The target is the transposase for IS658 (divided with OB1719 and OB1720), from Bacillota.

Target sequence: MSYKHLTTFERARIETLYDQGKSIRTIPEKLDRSPSTISREINRNLQDDSYTSEHAQDNYIHRRSH

Starting binder sequence: SPRERRARRARRIARELRRLGDELLRYPDDRRENRRLASYADAAEEIIRENPAPSTNELDNMEAAVVLIRRHLRRVRALQ

Every structure and every effect on binding here is a computed prediction, a plausible guess rather than a measurement.

Is it true that changing the binder's tyrosine 40 to phenylalanine would leave predicted binding unaffected? Yes, essentially. From the binder's second helix, either ring rests against the target's Thr8, Phe9 and Ala12, so the hydroxyl seems to add little in this pose. The starting design remains the parent sequence, the best so far and the one on which the next step builds.

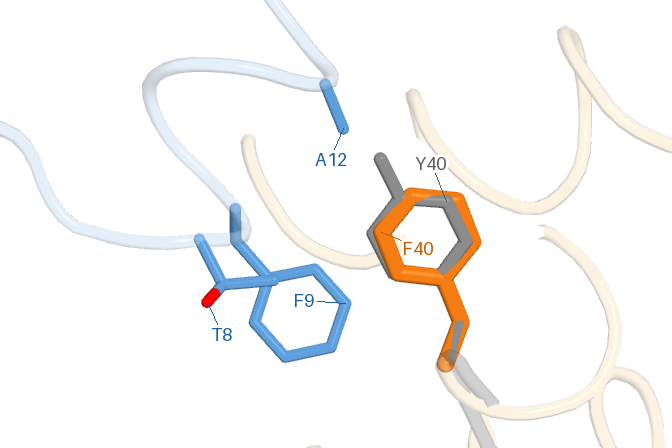
Tyrosine 40 (gray) to phenylalanine (orange), with the old binder laid onto the new pose and target Thr8, Phe9 and Ala12 in blue. Here and below, any dashes link polar atoms that lie close in one sampled model; the text goes by what most predictions agree on, which may be fewer bonds.

Would you expect alanine 64 to lysine to loosen the binder's modelled hold? Yes, the predicted hold is far weaker. In the third helix, Ala64 lies against the target's Arg13 and makes a backbone hydrogen bond to its Thr16. With lysine, no reliable pose emerges. A long, positive side chain probably fits poorly so close to an arginine, and alanine stays.

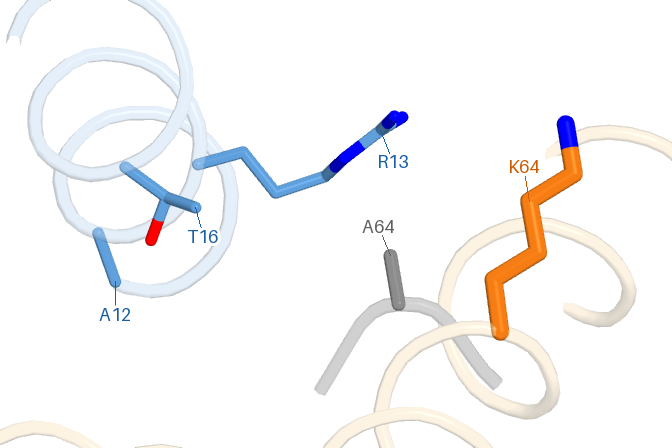
Alanine 64 to lysine, beside target Ala12, Arg13 and Thr16.

Is there any binding benefit from alanine 44 to threonine? Yes, a predicted benefit. Ala44, in the second helix, packs against the target's Phe9, whereas threonine only grazes it. Binder Leu17 and Ala65 also lose touch with that ring, and binder Tyr40 leaves target Ala12. Meanwhile, binder Arg36 gains a hydrogen bond to target Ser53, and binder Glu33 moves up against target Glu54, despite their like charges. The benefit may come from this broader shift, since the local contact doesn't explain it. Thr44 joins the parent sequence.

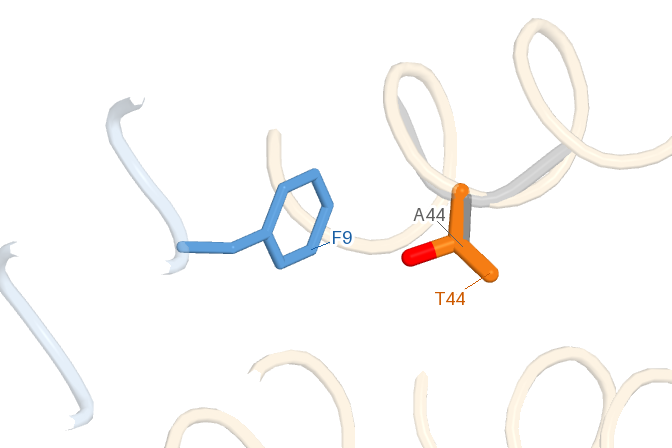
Alanine 44 to threonine near target Phe9, with the old binder laid onto the new pose.

Would leucine 68 to histidine leave computed binding as it is? No, binding is predicted to drop sharply. Leu68 reaches from the third helix to the target's Ala12, Glu15 and Thr16, and the histidine variant cannot be placed with confidence. A flat, polar ring is presumably a poor replacement for a branched hydrocarbon in this spot. Leucine is kept.

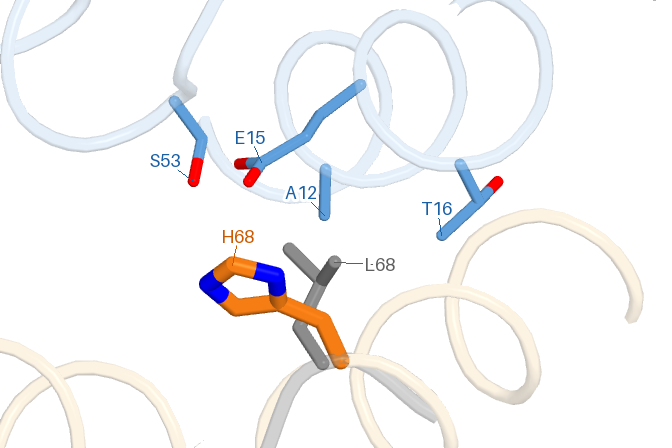
Leucine 68 to histidine, laid onto the earlier pose, with target Ala12, Glu15, Thr16 and Ser53.

With Thr44 in place, would you expect tyrosine 40 to phenylalanine to loosen the modelled hold? Yes, the predicted loss is large. In this parent sequence, Tyr40 both packs against target Thr8 and Phe9 and hydrogen bonds to the side chain and backbone of Thr8. Phenylalanine cannot make those bonds and yields no dependable pose. The hydroxyl that was dispensable in the first step apparently matters once it has a partner, so tyrosine stays.

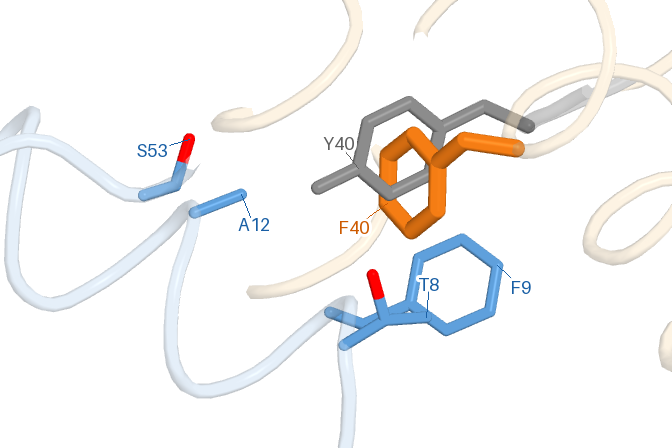
Tyrosine 40 to phenylalanine, laid onto the earlier pose, with target Thr8, Phe9, Ala12 and Ser53.

Does binding gain anything from arginine 36 to tyrosine? Yes, it is predicted to improve. Arg36, in the second helix, hydrogen bonds to target Ser53 and leans on Glu54. Tyrosine bonds to the target's Thr8 and to both the side chain and backbone of Ser53, while lying against Ser53, Glu54 and Gln57. Binder Tyr40 also regains target Ala12. A rigid ring tipped with a hydroxyl seems to suit this polar patch, and Tyr36 is carried forward.

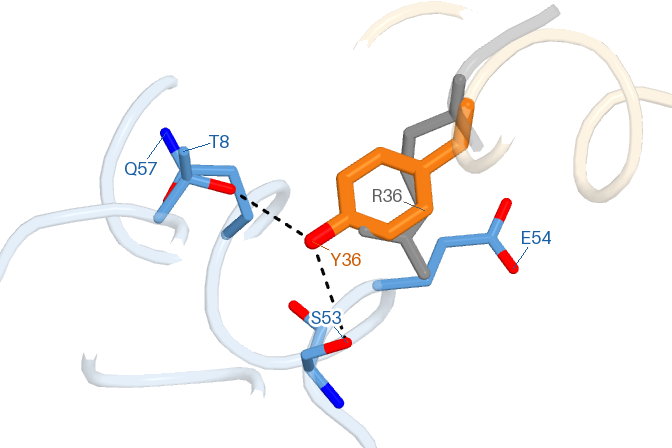
Arginine 36 to tyrosine, among target Thr8, Ser53, Glu54 and Gln57.

Is predicted binding indifferent to changing tyrosine 36 to lysine? No, it falls steeply in the model. Lysine forms salt bridges with the target's Glu54 and Asp58, but gives up the tyrosine's packing and its hydrogen bonds to target Thr8 and Ser53. Charge pairs at a surface compete with water, which may be why they fail to repay the loss. The parent sequence keeps Tyr36.

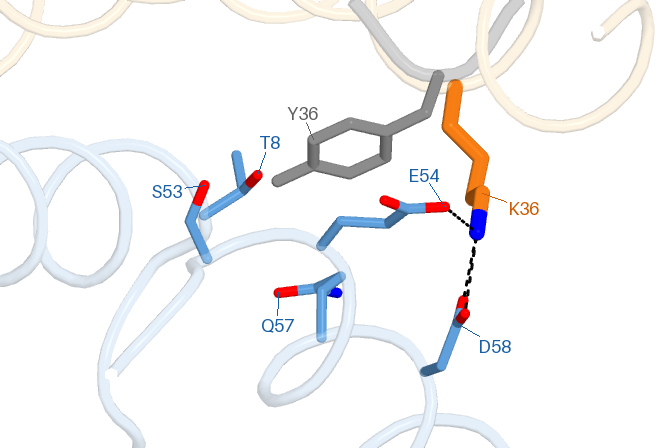
Tyrosine 36 to lysine, with target Thr8, Ser53, Glu54, Gln57 and Asp58.

Should glutamate 33 to arginine weaken the binder's computed grip? No, the predicted grip is about the same. Glu33, in the second helix, sits against the target's similarly negative Glu54, whereas arginine makes salt bridges to both Glu54 and Glu15. However, binder Arg71 loses its own bridge to target Glu15, so the gain and loss may cancel. The substitution is not adopted.

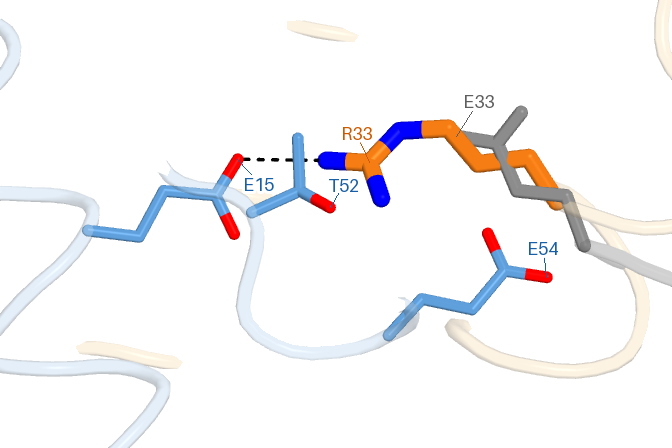
Glutamate 33 to arginine, near target Glu15, Thr52 and Glu54.

Any binding benefit from valine 67 to tyrosine? Yes, the model predicts one. Valine, in the third helix, touches the target's Thr16. Tyrosine preserves that contact and reaches far enough to hydrogen bond with target Asp19, a plausible source of the gain. Elsewhere, binder Tyr36 and Tyr40 give up their hydrogen bonds to target Thr8, and Tyr40 finds one with target Ser53. Tyr67 enters the parent sequence.

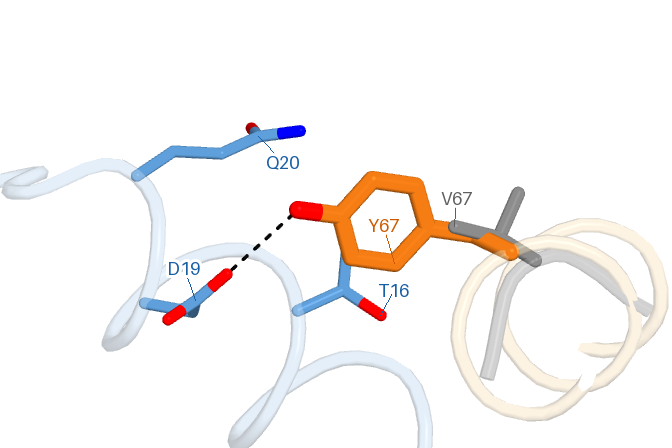
Valine 67 to tyrosine, beside target Thr16, Asp19 and Gln20.

On this new parent sequence, is it true that glutamate 33 to arginine would leave binding unaffected? Yes, predicted binding hardly moves. Arginine again replaces a like-charge encounter with salt bridges to target Glu15 and Glu54, this time with no loss elsewhere. The contacts don't explain the lack of benefit, and they cast doubt on the earlier idea of a simple trade with binder Arg71. Glu33 remains.

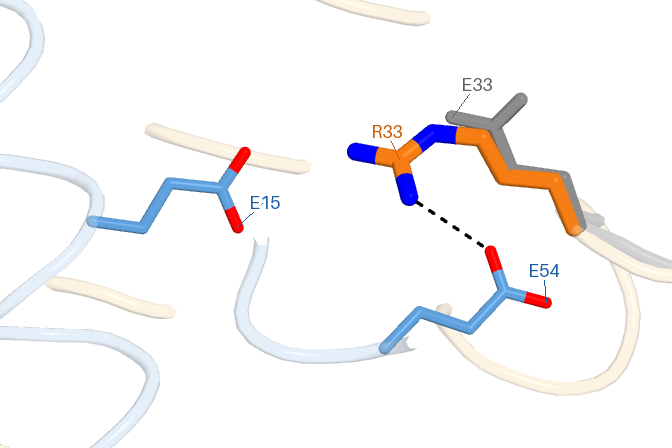
Glutamate 33 to arginine, with target Glu15 and Glu54.

Would you expect returning tyrosine 36 to arginine to loosen the modelled hold? Yes, it is predicted to loosen. Arginine keeps a hydrogen bond to target Ser53 and contact with Glu54, but lacks the ring's packing against Ser53 and Gln57 and the bond to the Ser53 backbone. Binder Tyr40 also loses its bond to that serine, suggesting that the two tyrosines work together. Tyr36 is retained.

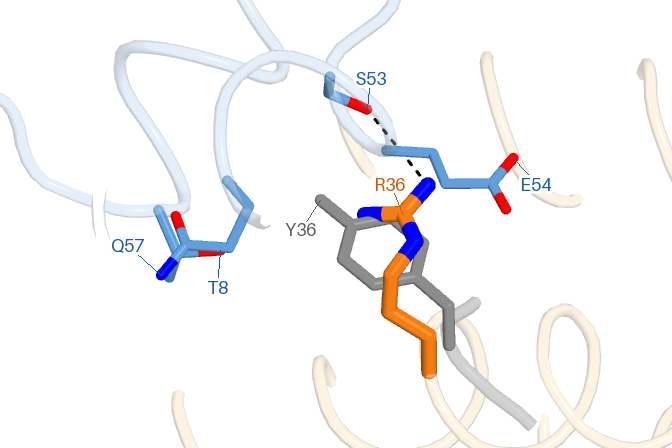
Tyrosine 36 to arginine, among target Thr8, Ser53, Glu54 and Gln57.

Is anything gained from asparagine 61 to histidine? Nothing: it is a serious predicted liability. From the third helix, Asn61 fits against the target's Phe9, Glu10 and Arg13 and hydrogen bonds to that arginine. With histidine, the model finds no convincing arrangement of the complex. The bulkier ring probably cannot reproduce the small amide's fit and bonding geometry, so asparagine stays.

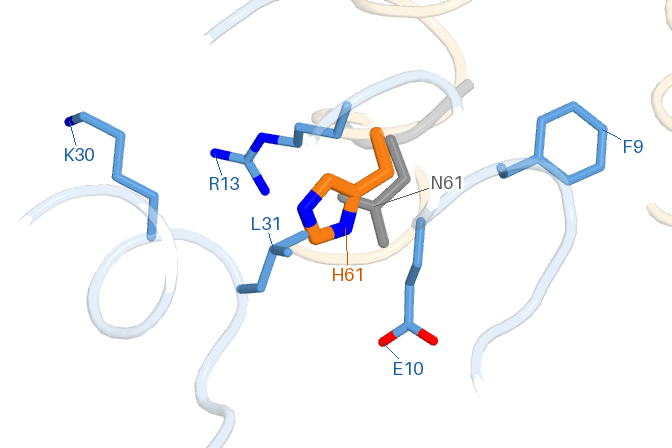
Asparagine 61 to histidine, laid onto the earlier pose, with target Phe9, Glu10, Arg13, Lys30 and Leu31.

Would tyrosine 40 to methionine leave modelled binding untouched? No, a large drop is predicted. Methionine still covers the target's Thr8, Phe9 and Ala12, but the hydrogen bond to Ser53 is gone. In addition, binder Tyr36 loses its bond to that serine's backbone, and binder Ala43 parts from target Phe9. A flexible chain may reach the same residues without steadying its neighbors. The parent sequence is unchanged.

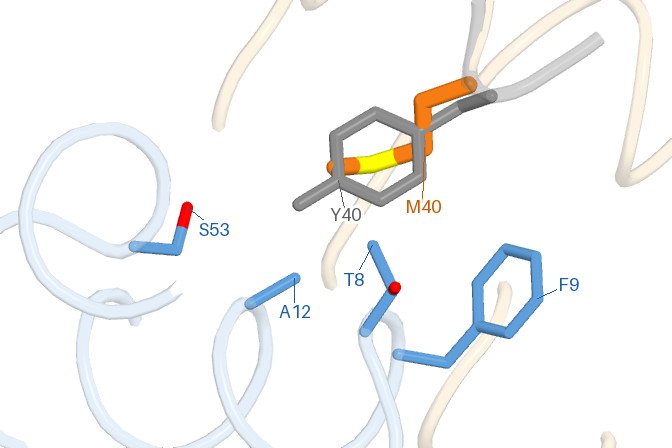
Tyrosine 40 to methionine, with target Thr8, Phe9, Ala12 and Ser53.

With Tyr67 present, would you expect tyrosine 36 to lysine to weaken the computed hold? Yes, it is predicted to weaken greatly. Where tyrosine engages target Ser53, Glu54 and Gln57, lysine now finds no lasting partner. Binder Tyr40 loses its bond to target Ser53 too, and a new contact between binder Ala64 and target Thr16 evidently doesn't compensate. Lysine fares badly here with or without salt bridges, and is set aside.

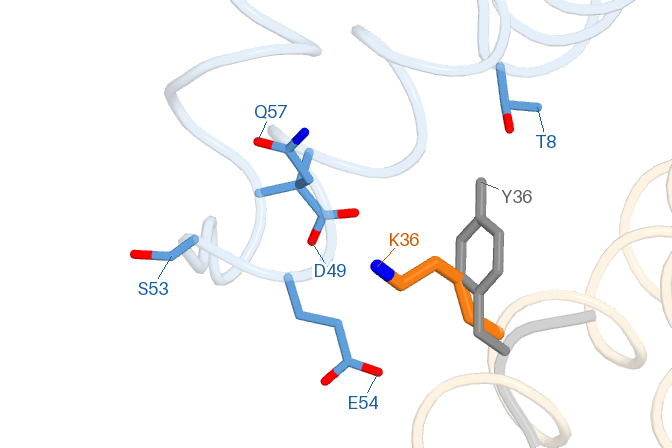
Tyrosine 36 to lysine, near target Thr8, Asp49, Ser53, Glu54 and Gln57.

Does tyrosine 40 to leucine offer any binding benefit? None, as the model counts it a liability. Leucine touches target Thr8 and Phe9 but misses Ala12 and cannot bond to Ser53. Binder Tyr36 again loses its backbone bond to that serine, and binder Asn61 slips off target Glu10. The contacts leave unclear why leucine costs less than methionine, but both lack the ring and hydroxyl. Tyr40 stays.

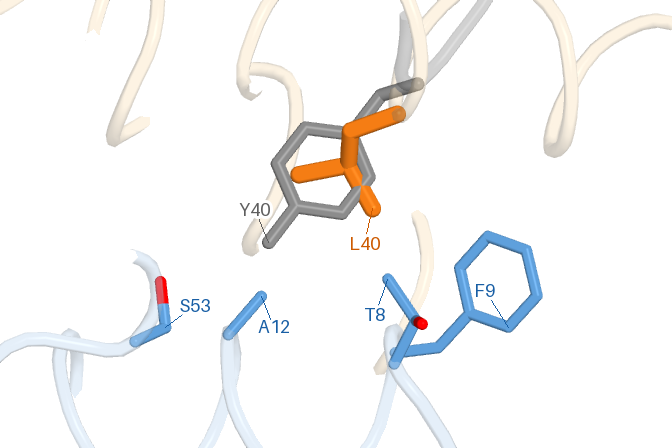
Tyrosine 40 to leucine, beside target Thr8, Phe9, Ala12 and Ser53.

Is it true that tyrosine 67 to asparagine would make no difference to predicted binding? No, computed binding is much weaker. Tyrosine's packing against target Thr16 and hydrogen bond to Asp19 both vanish, with nothing stable in their place. Binder Tyr36 and Tyr40 regain bonds to target Thr8, while Tyr40 releases target Ser53 and binder Asn61 leaves target Glu10. Since valine reached Thr16, asparagine's polarity may be as much the problem as its length. Tyr67 is kept.

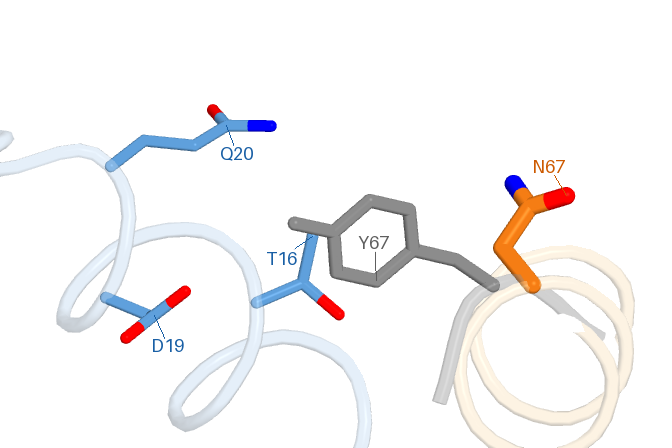
Tyrosine 67 to asparagine, with target Thr16, Asp19 and Gln20.

Would you expect arginine 71 to glutamate to loosen the modelled grip? Yes, and by a wide predicted margin. Arg71, in the third helix, forms salt bridges with the target's Glu15 and Asp19. Reversing its charge leaves the binder without a trustworthy pose, most likely because attraction to the two acids becomes repulsion. Arginine remains in the parent sequence.

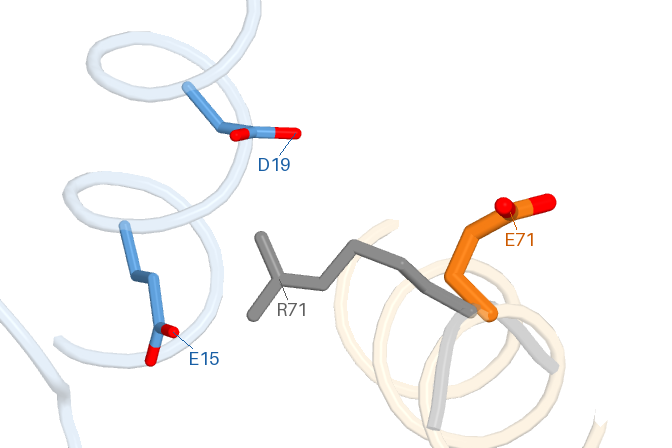
Arginine 71 to glutamate, laid onto the earlier pose, with target Glu15 and Asp19.

Is there any binding benefit from returning threonine 44 to alanine? Yes, a benefit is predicted. Threonine only brushes the target's Phe9, whereas alanine packs against it, and Leu17 in the binder's first helix regains the ring too. Threonine helped earlier, but with Tyr36 and Tyr67 present, the smaller residue may allow closer packing without disturbing the contacts around target Ser53. Ala44 goes back into the parent sequence.

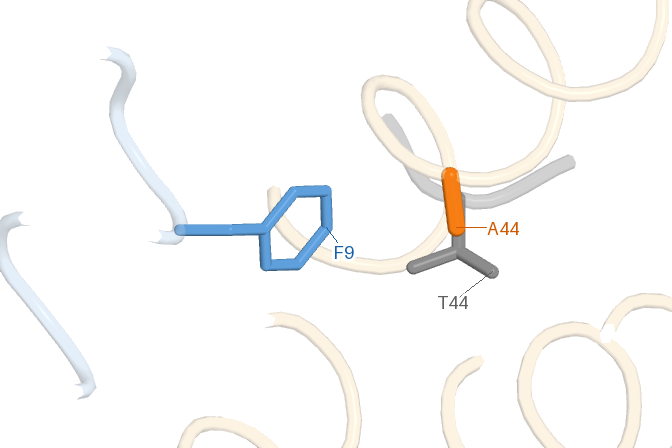
Threonine 44 to alanine near target Phe9, with the old binder laid onto the new pose.

With Ala44 restored, would tyrosine 36 to arginine leave computed binding unaffected? No, binding is expected to drop. Arginine pairs with target Glu15, abandoning the tyrosine's patch of Ser53, Glu54 and Gln57. Binder Tyr40 loses its bond to target Ser53, binder Ala64 shifts from target Ala12 to Thr16, and binder Glu33 approaches the like-charged target Glu15. This resembles the starting arrangement, suggesting that Tyr36 helps set the binder's position. Tyrosine stays.

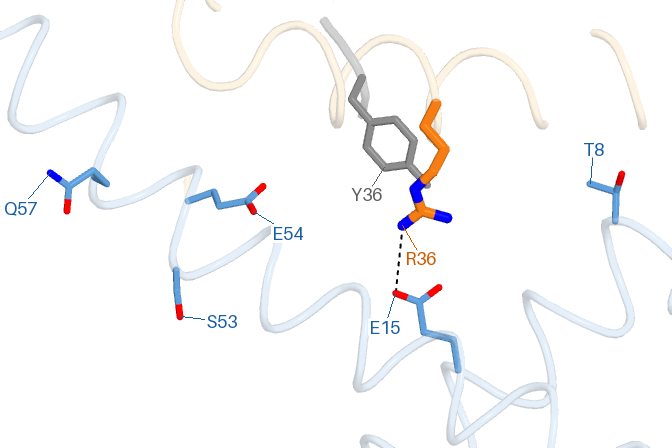
Tyrosine 36 to arginine, with target Thr8, Glu15, Ser53, Glu54 and Gln57.

The best design of the series differs from the start by two substitutions, arginine 36 to tyrosine and valine 67 to tyrosine. It is predicted to bind far better than the starting design, with a confidently modelled interface.

Final binder sequence: SPRERRARRARRIARELRRLGDELLRYPDDRRENRYLASYADAAEEIIRENPAPSTNELDNMEAAVYLIRRHLRRVRALQ

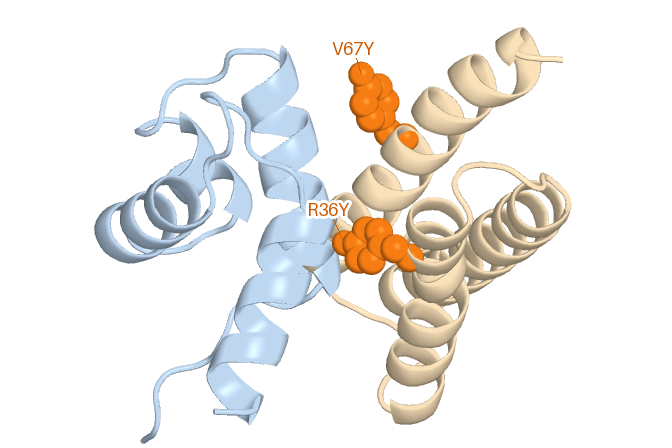
The final complex, with the target in pale blue, the binder in pale orange and the side chains that differ from the start as orange spheres.

So what does this target want from a binder? The predictions favor a close, largely nonpolar cradle for the target's Phe9, built from binder Leu17, Tyr40, Ala43, Ala44, Ile47, Asn61, Met62 and Ala65. The choice at position 44 depends on its surroundings, with alanine preferred over threonine once Tyr36 and Tyr67 are present. Around target Ser53, they favor tyrosine at binder positions 36 and 40, each supplying a ring for packing and a hydroxyl for hydrogen bonding. Along the binder's third helix, they favor a compact amide at 61 and a small residue at 64 beside target Arg13, tyrosine at 67 over target Thr16, leucine at 68 against target Ala12 and Glu15, and a positive arginine at 71 facing target Glu15 and Asp19.

The same predictions argue against giving the binder histidine at 61 or 68, lysine at 64, asparagine at 67 or glutamate at 71, and against trading Tyr40 for a side chain without its hydroxyl. Extra salt bridges are no sure gain either: arginine at 33 makes little computed difference, and both lysine and arginine at 36 fall short of tyrosine, even when they pair with the target's acids.